Tuning a helical minibinder against a Desulfobacterales protein

The target is a type I restriction enzyme R protein N-terminal domain-containing protein from Desulfobacterales, possibly a single domain of it: MEDTLIDYITGKTIPNVGPEESRQTFERFLVKEKGYDKHDIRVDEPICVTFQGEAYHSTIDLVVFCKDRPVMAVRCIAGSLGSYEREILAGARLVYEFQIPFSVATNGLDALMRDVVTGKQRGKGLDALPSKEEALKVTLECPPFPNEKKEREMIIFRSYNIDKFHDECNG

The starting design is a 74-residue minibinder: MKIKLPKENSSEEQEKVEEELLDMFKEGIKKAKLSVKKLLKVYKLIRKLVQEMMSNKDEKKAESYVDEIEKIIQ

Computed backbone of the complex, before any changes:
Amino acid sequence: MEDTLIDYITGKTIPNVGPEESRQTFERFLVKEKGYDKHDIRVDEPICVTFQGEAYHSTIDLVVFCKDRPVMAVRCIAGSLGSYEREILAGARLVYEFQIPFSVATNGLDALMRDVVTGKQRGKGLDALPSKEEALKVTLECPPFPNEKKEREMIIFRSYNIDKFHDECNG
Amino acid sequence: MKIKLPKENSSEEQEKVEEELLDMFKEGIKKAKLSVKKLLKVYKLIRKLVQEMMSNKDEKKAESYVDEIEKIIQ
């Protein structure tokens, strides 16, 4: 395959499609500028949401950890950050039993970060993202996302992914 | 169906609009008994309606999204 990259975090050969170059740029930024180790970062972290009683399986591009606690869930985008900011917020609320503290949309050059519990804008730009040193100084535990609102988040997350391919789900 | 644009562009207002719109269409969606494909199309249109209400504030374009949704669920 001529159009492939070596993933910086895992060392695996992966297809160079969509926003992959943005993800590679951001992975290097996390390690080289924010002090995370490669072992702190999960690539293509599985997420499962329920839509109409059926499982929809997807991934979150990166989940960054500090001492076995998630710090931020990341969606890597090739274009406008605002288009996926809400999607990754929903992902950060749903991927684990407890909410991830921050959600990040990035194109590798810029970033938008939200506080996941409140949904509020928490930072803009790569410099606003917490370093590992900063993450070590704060409480990263978050409550579970309220069950009565989970359906909304699952609908939102699923709705961003209908456009990737022709609909292959049959109800 | 009439759509009122939100007075502020904040994350709290966006989530409120999302809940209000999902609630507004809830019974129509339920009664329409849509296929998964059509239901996803409806939810995509609701998402675009939210985005239009929060970002562009174009009532005519927002109303066109409402019209599209109503055609599918009616």

The target site has a basic patch (Arg86, Arg93, Arg152) and a largely nonpolar surface (Phe51, Ile155, Ile156, Tyr160, Ile162). At the start, the binder's helix 1 brings glutamates to the arginines, while helix 2 covers much of the nonpolar surface. All structures and outcomes here are computed, with no binding experiment behind them. Each variant changes the binder's parent sequence, meaning the best design so far.

1. What does p.Ile3Val + p.Gln51Tyr do? Result: It is predicted to strengthen binding and becomes the parent sequence. On helix 2, Gln51 hydrogen-bonds to target Tyr160, whereas Tyr51 rests against target Ser83. Binder Gln14 also gains a hydrogen bond to target Arg114. Position 3 lies in a loop with no lasting target contact in either form, so the aromatic ring is the likelier contributor, though it is not tested alone.

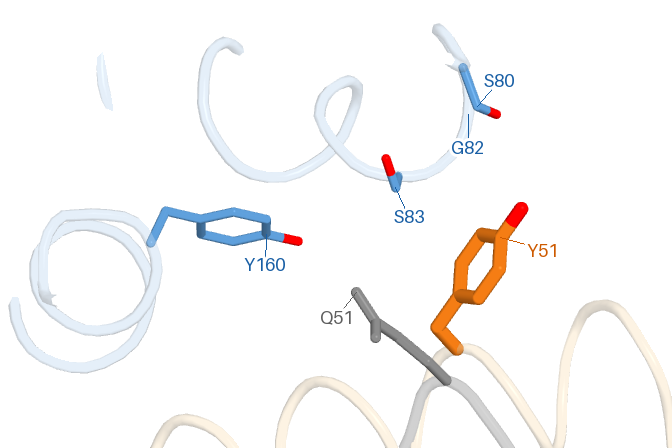
The p.Gln51Tyr change, with the old side chain in gray, the new one in orange, and target Ser80, Gly82, Ser83 and Tyr160 in blue. In every panel, a dashed line is a polar contact in that particular model; only those that persist from model to model count as bonds in the text.

2. How does p.Gln14Arg + p.Arg47Asn fare? Result: It is a much poorer predicted binder and is dropped. On helix 1, position 14 trades its hydrogen bond to target Arg114 for a positive charge beside that arginine. On helix 2, Asn47 still reaches target Ser159 and Tyr160 but loses the backbone hydrogen bond and packing at Ser159. Repulsion and a looser fit may both contribute.

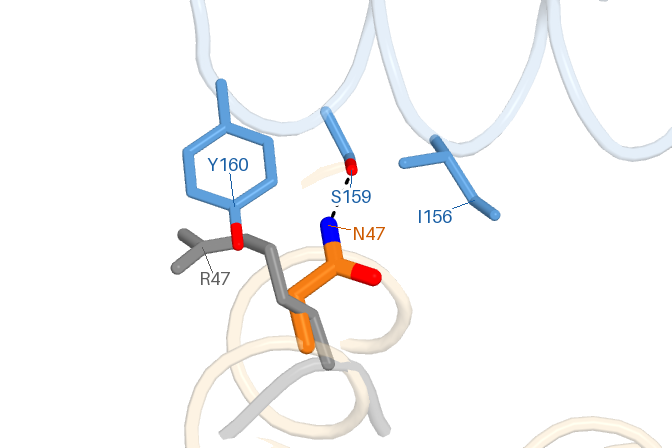
The p.Arg47Asn change beside target Ile156, Ser159 and Tyr160.

3. What follows from p.Glu18Asn + p.Glu19Arg? Result: Predicted binding weakens greatly, and the parent sequence stays. These helix 1 glutamates form salt bridges with target Arg86 and Arg152, respectively. Neither replacement holds a steady contact, and the binder sits differently on the target. Acidic side chains here probably help position the helix against the basic patch.

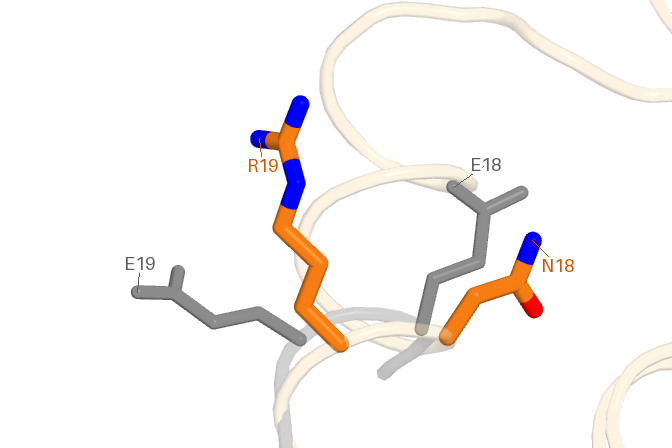
The p.Glu18Asn + p.Glu19Arg changes, with the old binder laid onto the new pose.

4. What about p.Leu22Met + p.Leu39Gln? Result: This is a better predicted binder, and both changes carry forward. On helix 1, Met22 keeps leucine's contact with target Arg152 and also reaches Ile155. On helix 2, Gln39 stays against target Phe51 and now hydrogen-bonds to its neighbor Gln52. A flexible nonpolar chain and a well-matched amide could each help, although the bond from binder Gln14 to target Arg114 disappears.

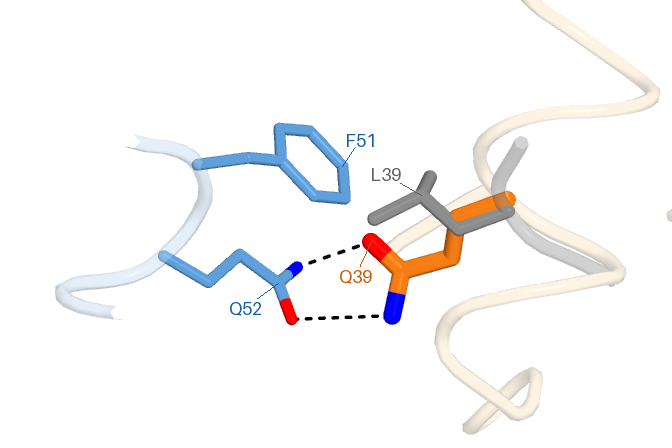
The p.Leu39Gln change with target Phe51 and Gln52.

5. Does p.Ser11Ala + p.Val36Lys make a difference? Result: Predicted binding is about the same, so the parent sequence is retained. Without a hydroxyl, Ala11 on helix 1 loses the hydrogen bond to the backbone of target Gly119, though it touches Gly119 and Lys120. Lys36 on helix 2 keeps contact with target Phe51 and adds a salt bridge to target Glu54. The loss and gain may cancel, or both may matter little.

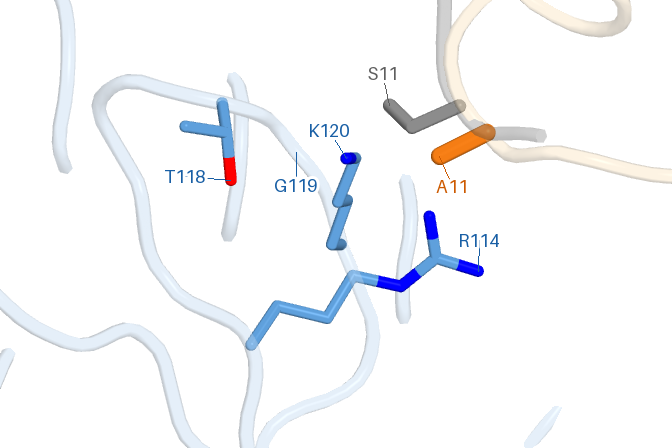
The p.Ser11Ala change near target Arg114, Thr118, Gly119 and Lys120.

6. What is the effect of p.Lys48Phe + p.Met54Phe? Result: The pair is predicted to strengthen binding and joins the parent sequence. Neither helix 2 position contacts the target steadily, before or after. Elsewhere, binder Glu18 now meets target Ile156, and binder Lys37 meets target Ile162. The contacts offer no clear explanation for the gain.

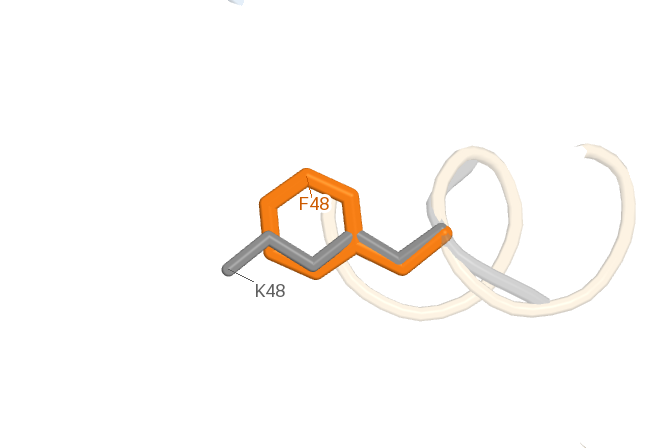
A close-up of the binder's p.Lys48Phe change.

7. How does the binder respond to p.Glu15Asn + p.Gln39Arg? Result: It becomes a far poorer predicted binder, and neither change is kept. In the parent sequence, Glu15 on helix 1 pairs with target Arg93, and Gln39 on helix 2 engages target Phe51 and Gln52. The variant cannot be placed reliably on the target, so its contacts are unknown. Disturbing both helices at once is a possible cause.

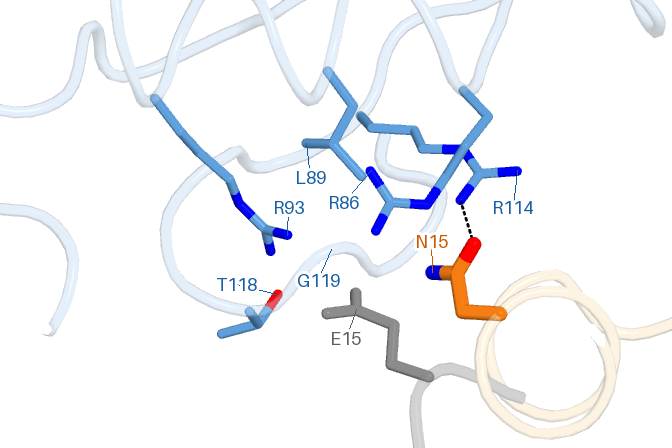
The p.Glu15Asn change among target residues including Arg86, Leu89, Arg93 and Arg114.

8. What happens with p.Leu40Met + p.Tyr43Ala? Result: The changes are predicted to weaken binding sharply and are discarded. On helix 2, Leu40 and Tyr43 both lie against target Phe51. Met40 and Ala43 each touch target Ile155, and Met40 retains target Arg158 and Ile162, but neither reaches Phe51. Reduced cover for that aromatic ring plausibly explains the loss.

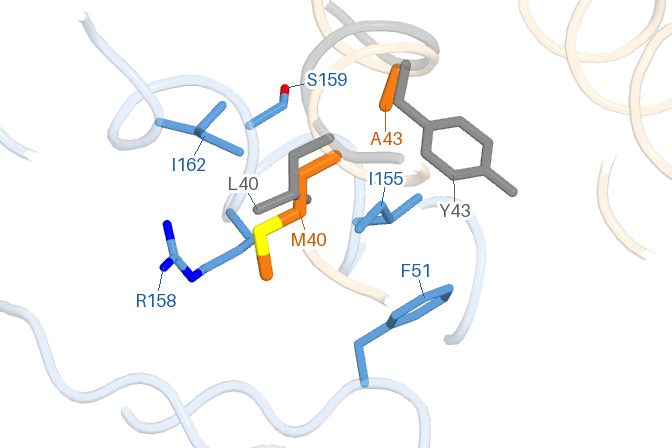
The p.Leu40Met + p.Tyr43Ala changes with target Phe51, Ile155, Arg158, Ser159 and Ile162.

9. Where does p.Arg47Thr + p.Glu63Gln lead? Result: It gives a better predicted binder, which becomes the parent sequence. Thr47 on helix 2 gives up arginine's hydrogen bonds to target Ser159, keeps the contacts with target Ile156 and Tyr160, and adds one with target Arg86. Binder Leu40 and Lys44 now touch Ser159 instead. A compact, uncharged side chain with both a methyl and a hydroxyl may suit this mixed surface. Position 63 on helix 3 has no steady target contact, but its change could also contribute.

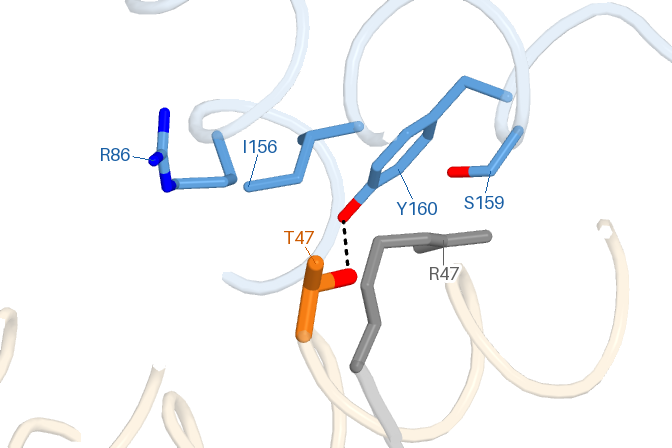
The p.Arg47Thr change beside target Arg86, Ile156, Ser159 and Tyr160.

10. How does p.Ser11Asp + p.Leu40Asn compare? Result: Predicted binding is much weaker, so the parent sequence stands. Asp11 still touches target Lys120 but lacks serine's hydrogen bond to the backbone of target Thr118. Asn40 hydrogen-bonds to target Arg158 while losing leucine's packing against target Phe51 and Ile162. Nearby, binder Val36 also leaves Phe51. A polar amide seems ill suited to this nonpolar spot, though Asp11 may share the cost.

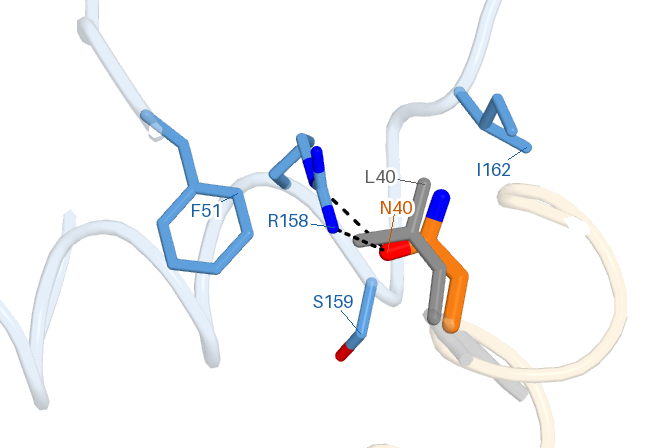
The p.Leu40Asn change with target Phe51, Arg158, Ser159 and Ile162.

11. What comes of p.Glu15Arg + p.Glu18Trp? Result: This variant is a far poorer predicted binder and is set aside. Helix 1 loses its salt bridges to target Arg93 and Arg86, and binder Glu19 loses its own to target Arg152. Arg15 also brings positive charge close to target Lys149. Trp18 lies against target Arg152, Ile155 and Ile156, but that packing apparently cannot make up for the lost charge pairing.

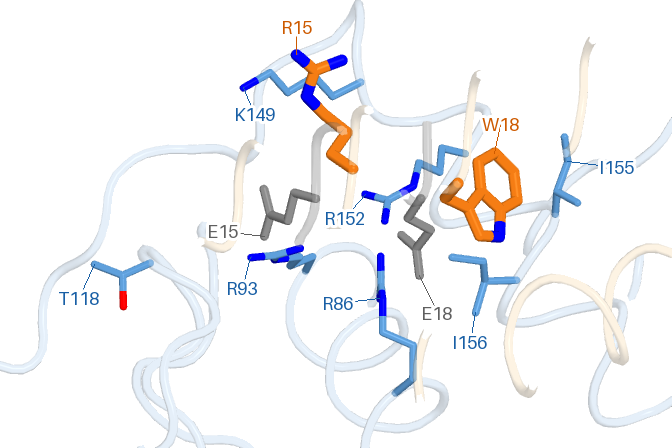
The p.Glu15Arg + p.Glu18Trp changes among target residues including Arg86, Arg93, Lys149 and Arg152.

12. What does p.Met22Phe + p.Leu40Asp bring? Result: It is predicted to weaken binding and is not carried forward. Phe22 keeps target Arg152 and Ile156 but loses methionine's contact with Ile155. Asp40 forms a salt bridge with target Arg158 and still touches Ser159 and Ile162, yet it leaves target Phe51. The new charge pair may only partly repay the lost nonpolar packing.

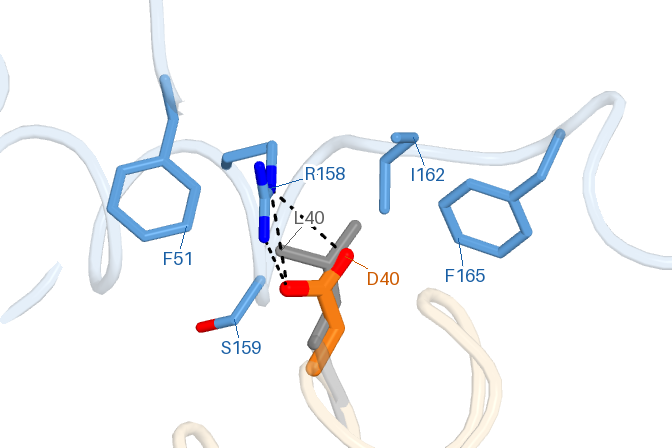
The p.Leu40Asp change near target Phe51, Arg158, Ser159, Ile162 and Phe165.

13. How does p.Met1Leu + p.Gly28Glu turn out? Result: Predicted binding is essentially unchanged, and the parent sequence remains. Position 1 in a loop and position 28 on helix 1 make no lasting target contact in either version, which fits a neutral outcome. Binder Glu15 switches its salt bridge from target Arg93 to Lys149 with no evident cost.

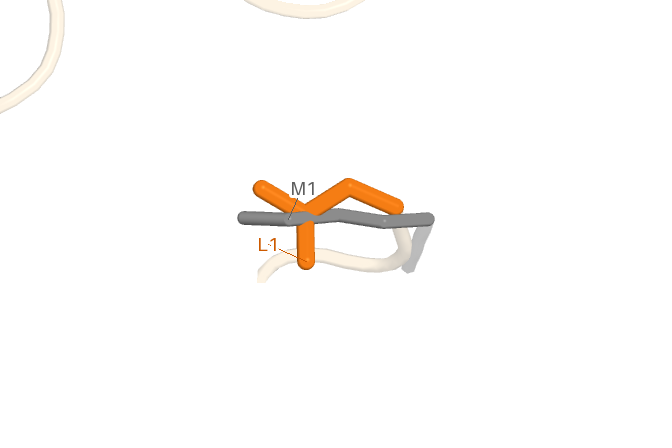
A close-up of the binder's p.Met1Leu change.

14. What is the outcome of p.Glu15Tyr + p.Lys37His? Result: The variant is a comparable predicted binder and does not replace the parent sequence. Tyr15 loses the salt bridge to target Arg93 but lies against target Arg86, Leu89 and Gly119, hydrogen-bonding to the glycine's backbone. On helix 2, His37 loses lysine's contact with target Ile162 and only grazes target His166. Position 15 can apparently do without its charge when other contacts take over.

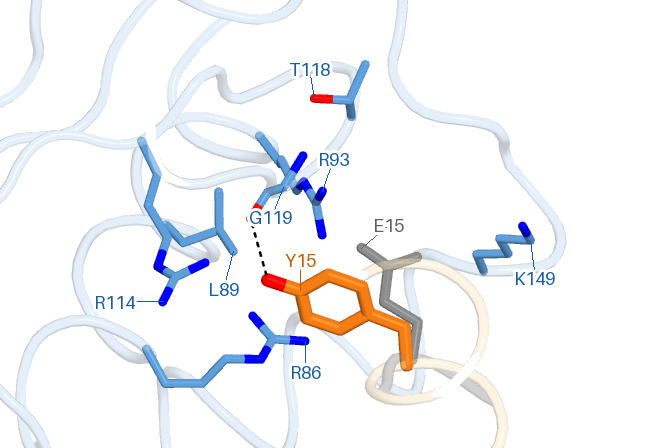
The p.Glu15Tyr change among target residues including Arg86, Leu89, Arg93 and Gly119.

15. How does p.Leu40Val + p.Lys41Asn perform? Result: It is predicted to weaken binding greatly and is rejected. On helix 2, Val40 keeps all of leucine's partners and adds target Phe165, while Asn41 settles against target Ile162, which lysine only brushes. However, binder Lys44 loses target Tyr84 and Tyr160, and binder Thr47 loses target Arg86. The local contacts do not explain the drop, but the more distant losses suggest a shift in how the helix sits.

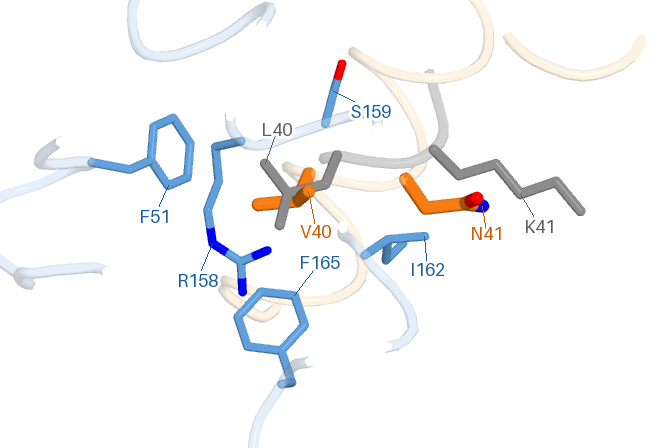
The p.Leu40Val + p.Lys41Asn changes with target Phe51, Arg158, Ser159, Ile162 and Phe165.

The best design overall is variant 9, a far better predicted binder than the start, with a confidently modelled interface. It carries p.Ile3Val + p.Leu22Met + p.Leu39Gln + p.Arg47Thr + p.Lys48Phe + p.Gln51Tyr + p.Met54Phe + p.Glu63Gln.

Its sequence is: MKVKLPKENSSEEQEKVEEELMDMFKEGIKKAKLSVKKQLKVYKLITFLVYEMFSNKDEKKAQSYVDEIEKIIQ

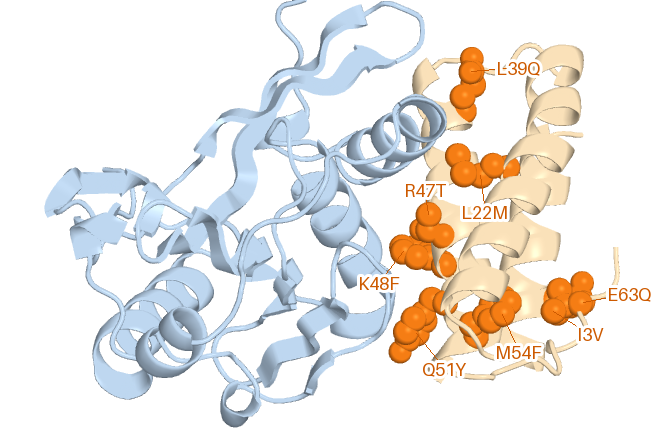
The whole final complex, with the target in pale blue, the binder in pale orange, and side chains that differ from the start as orange spheres.

What does this target want from a binder? Every variant pairs two changes, so preferences at single positions are inferences. On helix 1, the predictions favor acidic side chains facing the basic patch: Glu15 with target Arg93, Glu18 with target Arg86, and Glu19 and Asp23 with target Arg152. Position 15 also appears to accept tyrosine. A flexible, nonpolar Met22 adds packing against target Ile155 and Ile156.

On helix 2, the predictions favor Leu40 and an aromatic Tyr43 against target Phe51, flanked by Val36 and by Gln39, whose amide bonds to target Gln52. Further along, they favor a small, neutral Thr47 bonding to target Tyr160, and aromatic rings at binder positions 48 and 51. In the final model, Phe48 does reach the target, at Ser83, Tyr84 and Tyr160, while Tyr51 covers target Gly82 and Ser83.

The predictions argue against arginine at binder positions 14, 15 or 19, removing the charge of Glu18, and trimming Tyr43. They also favor leaving Leu40 alone, since the variants with methionine, asparagine, aspartate or valine there are all poorer predicted binders.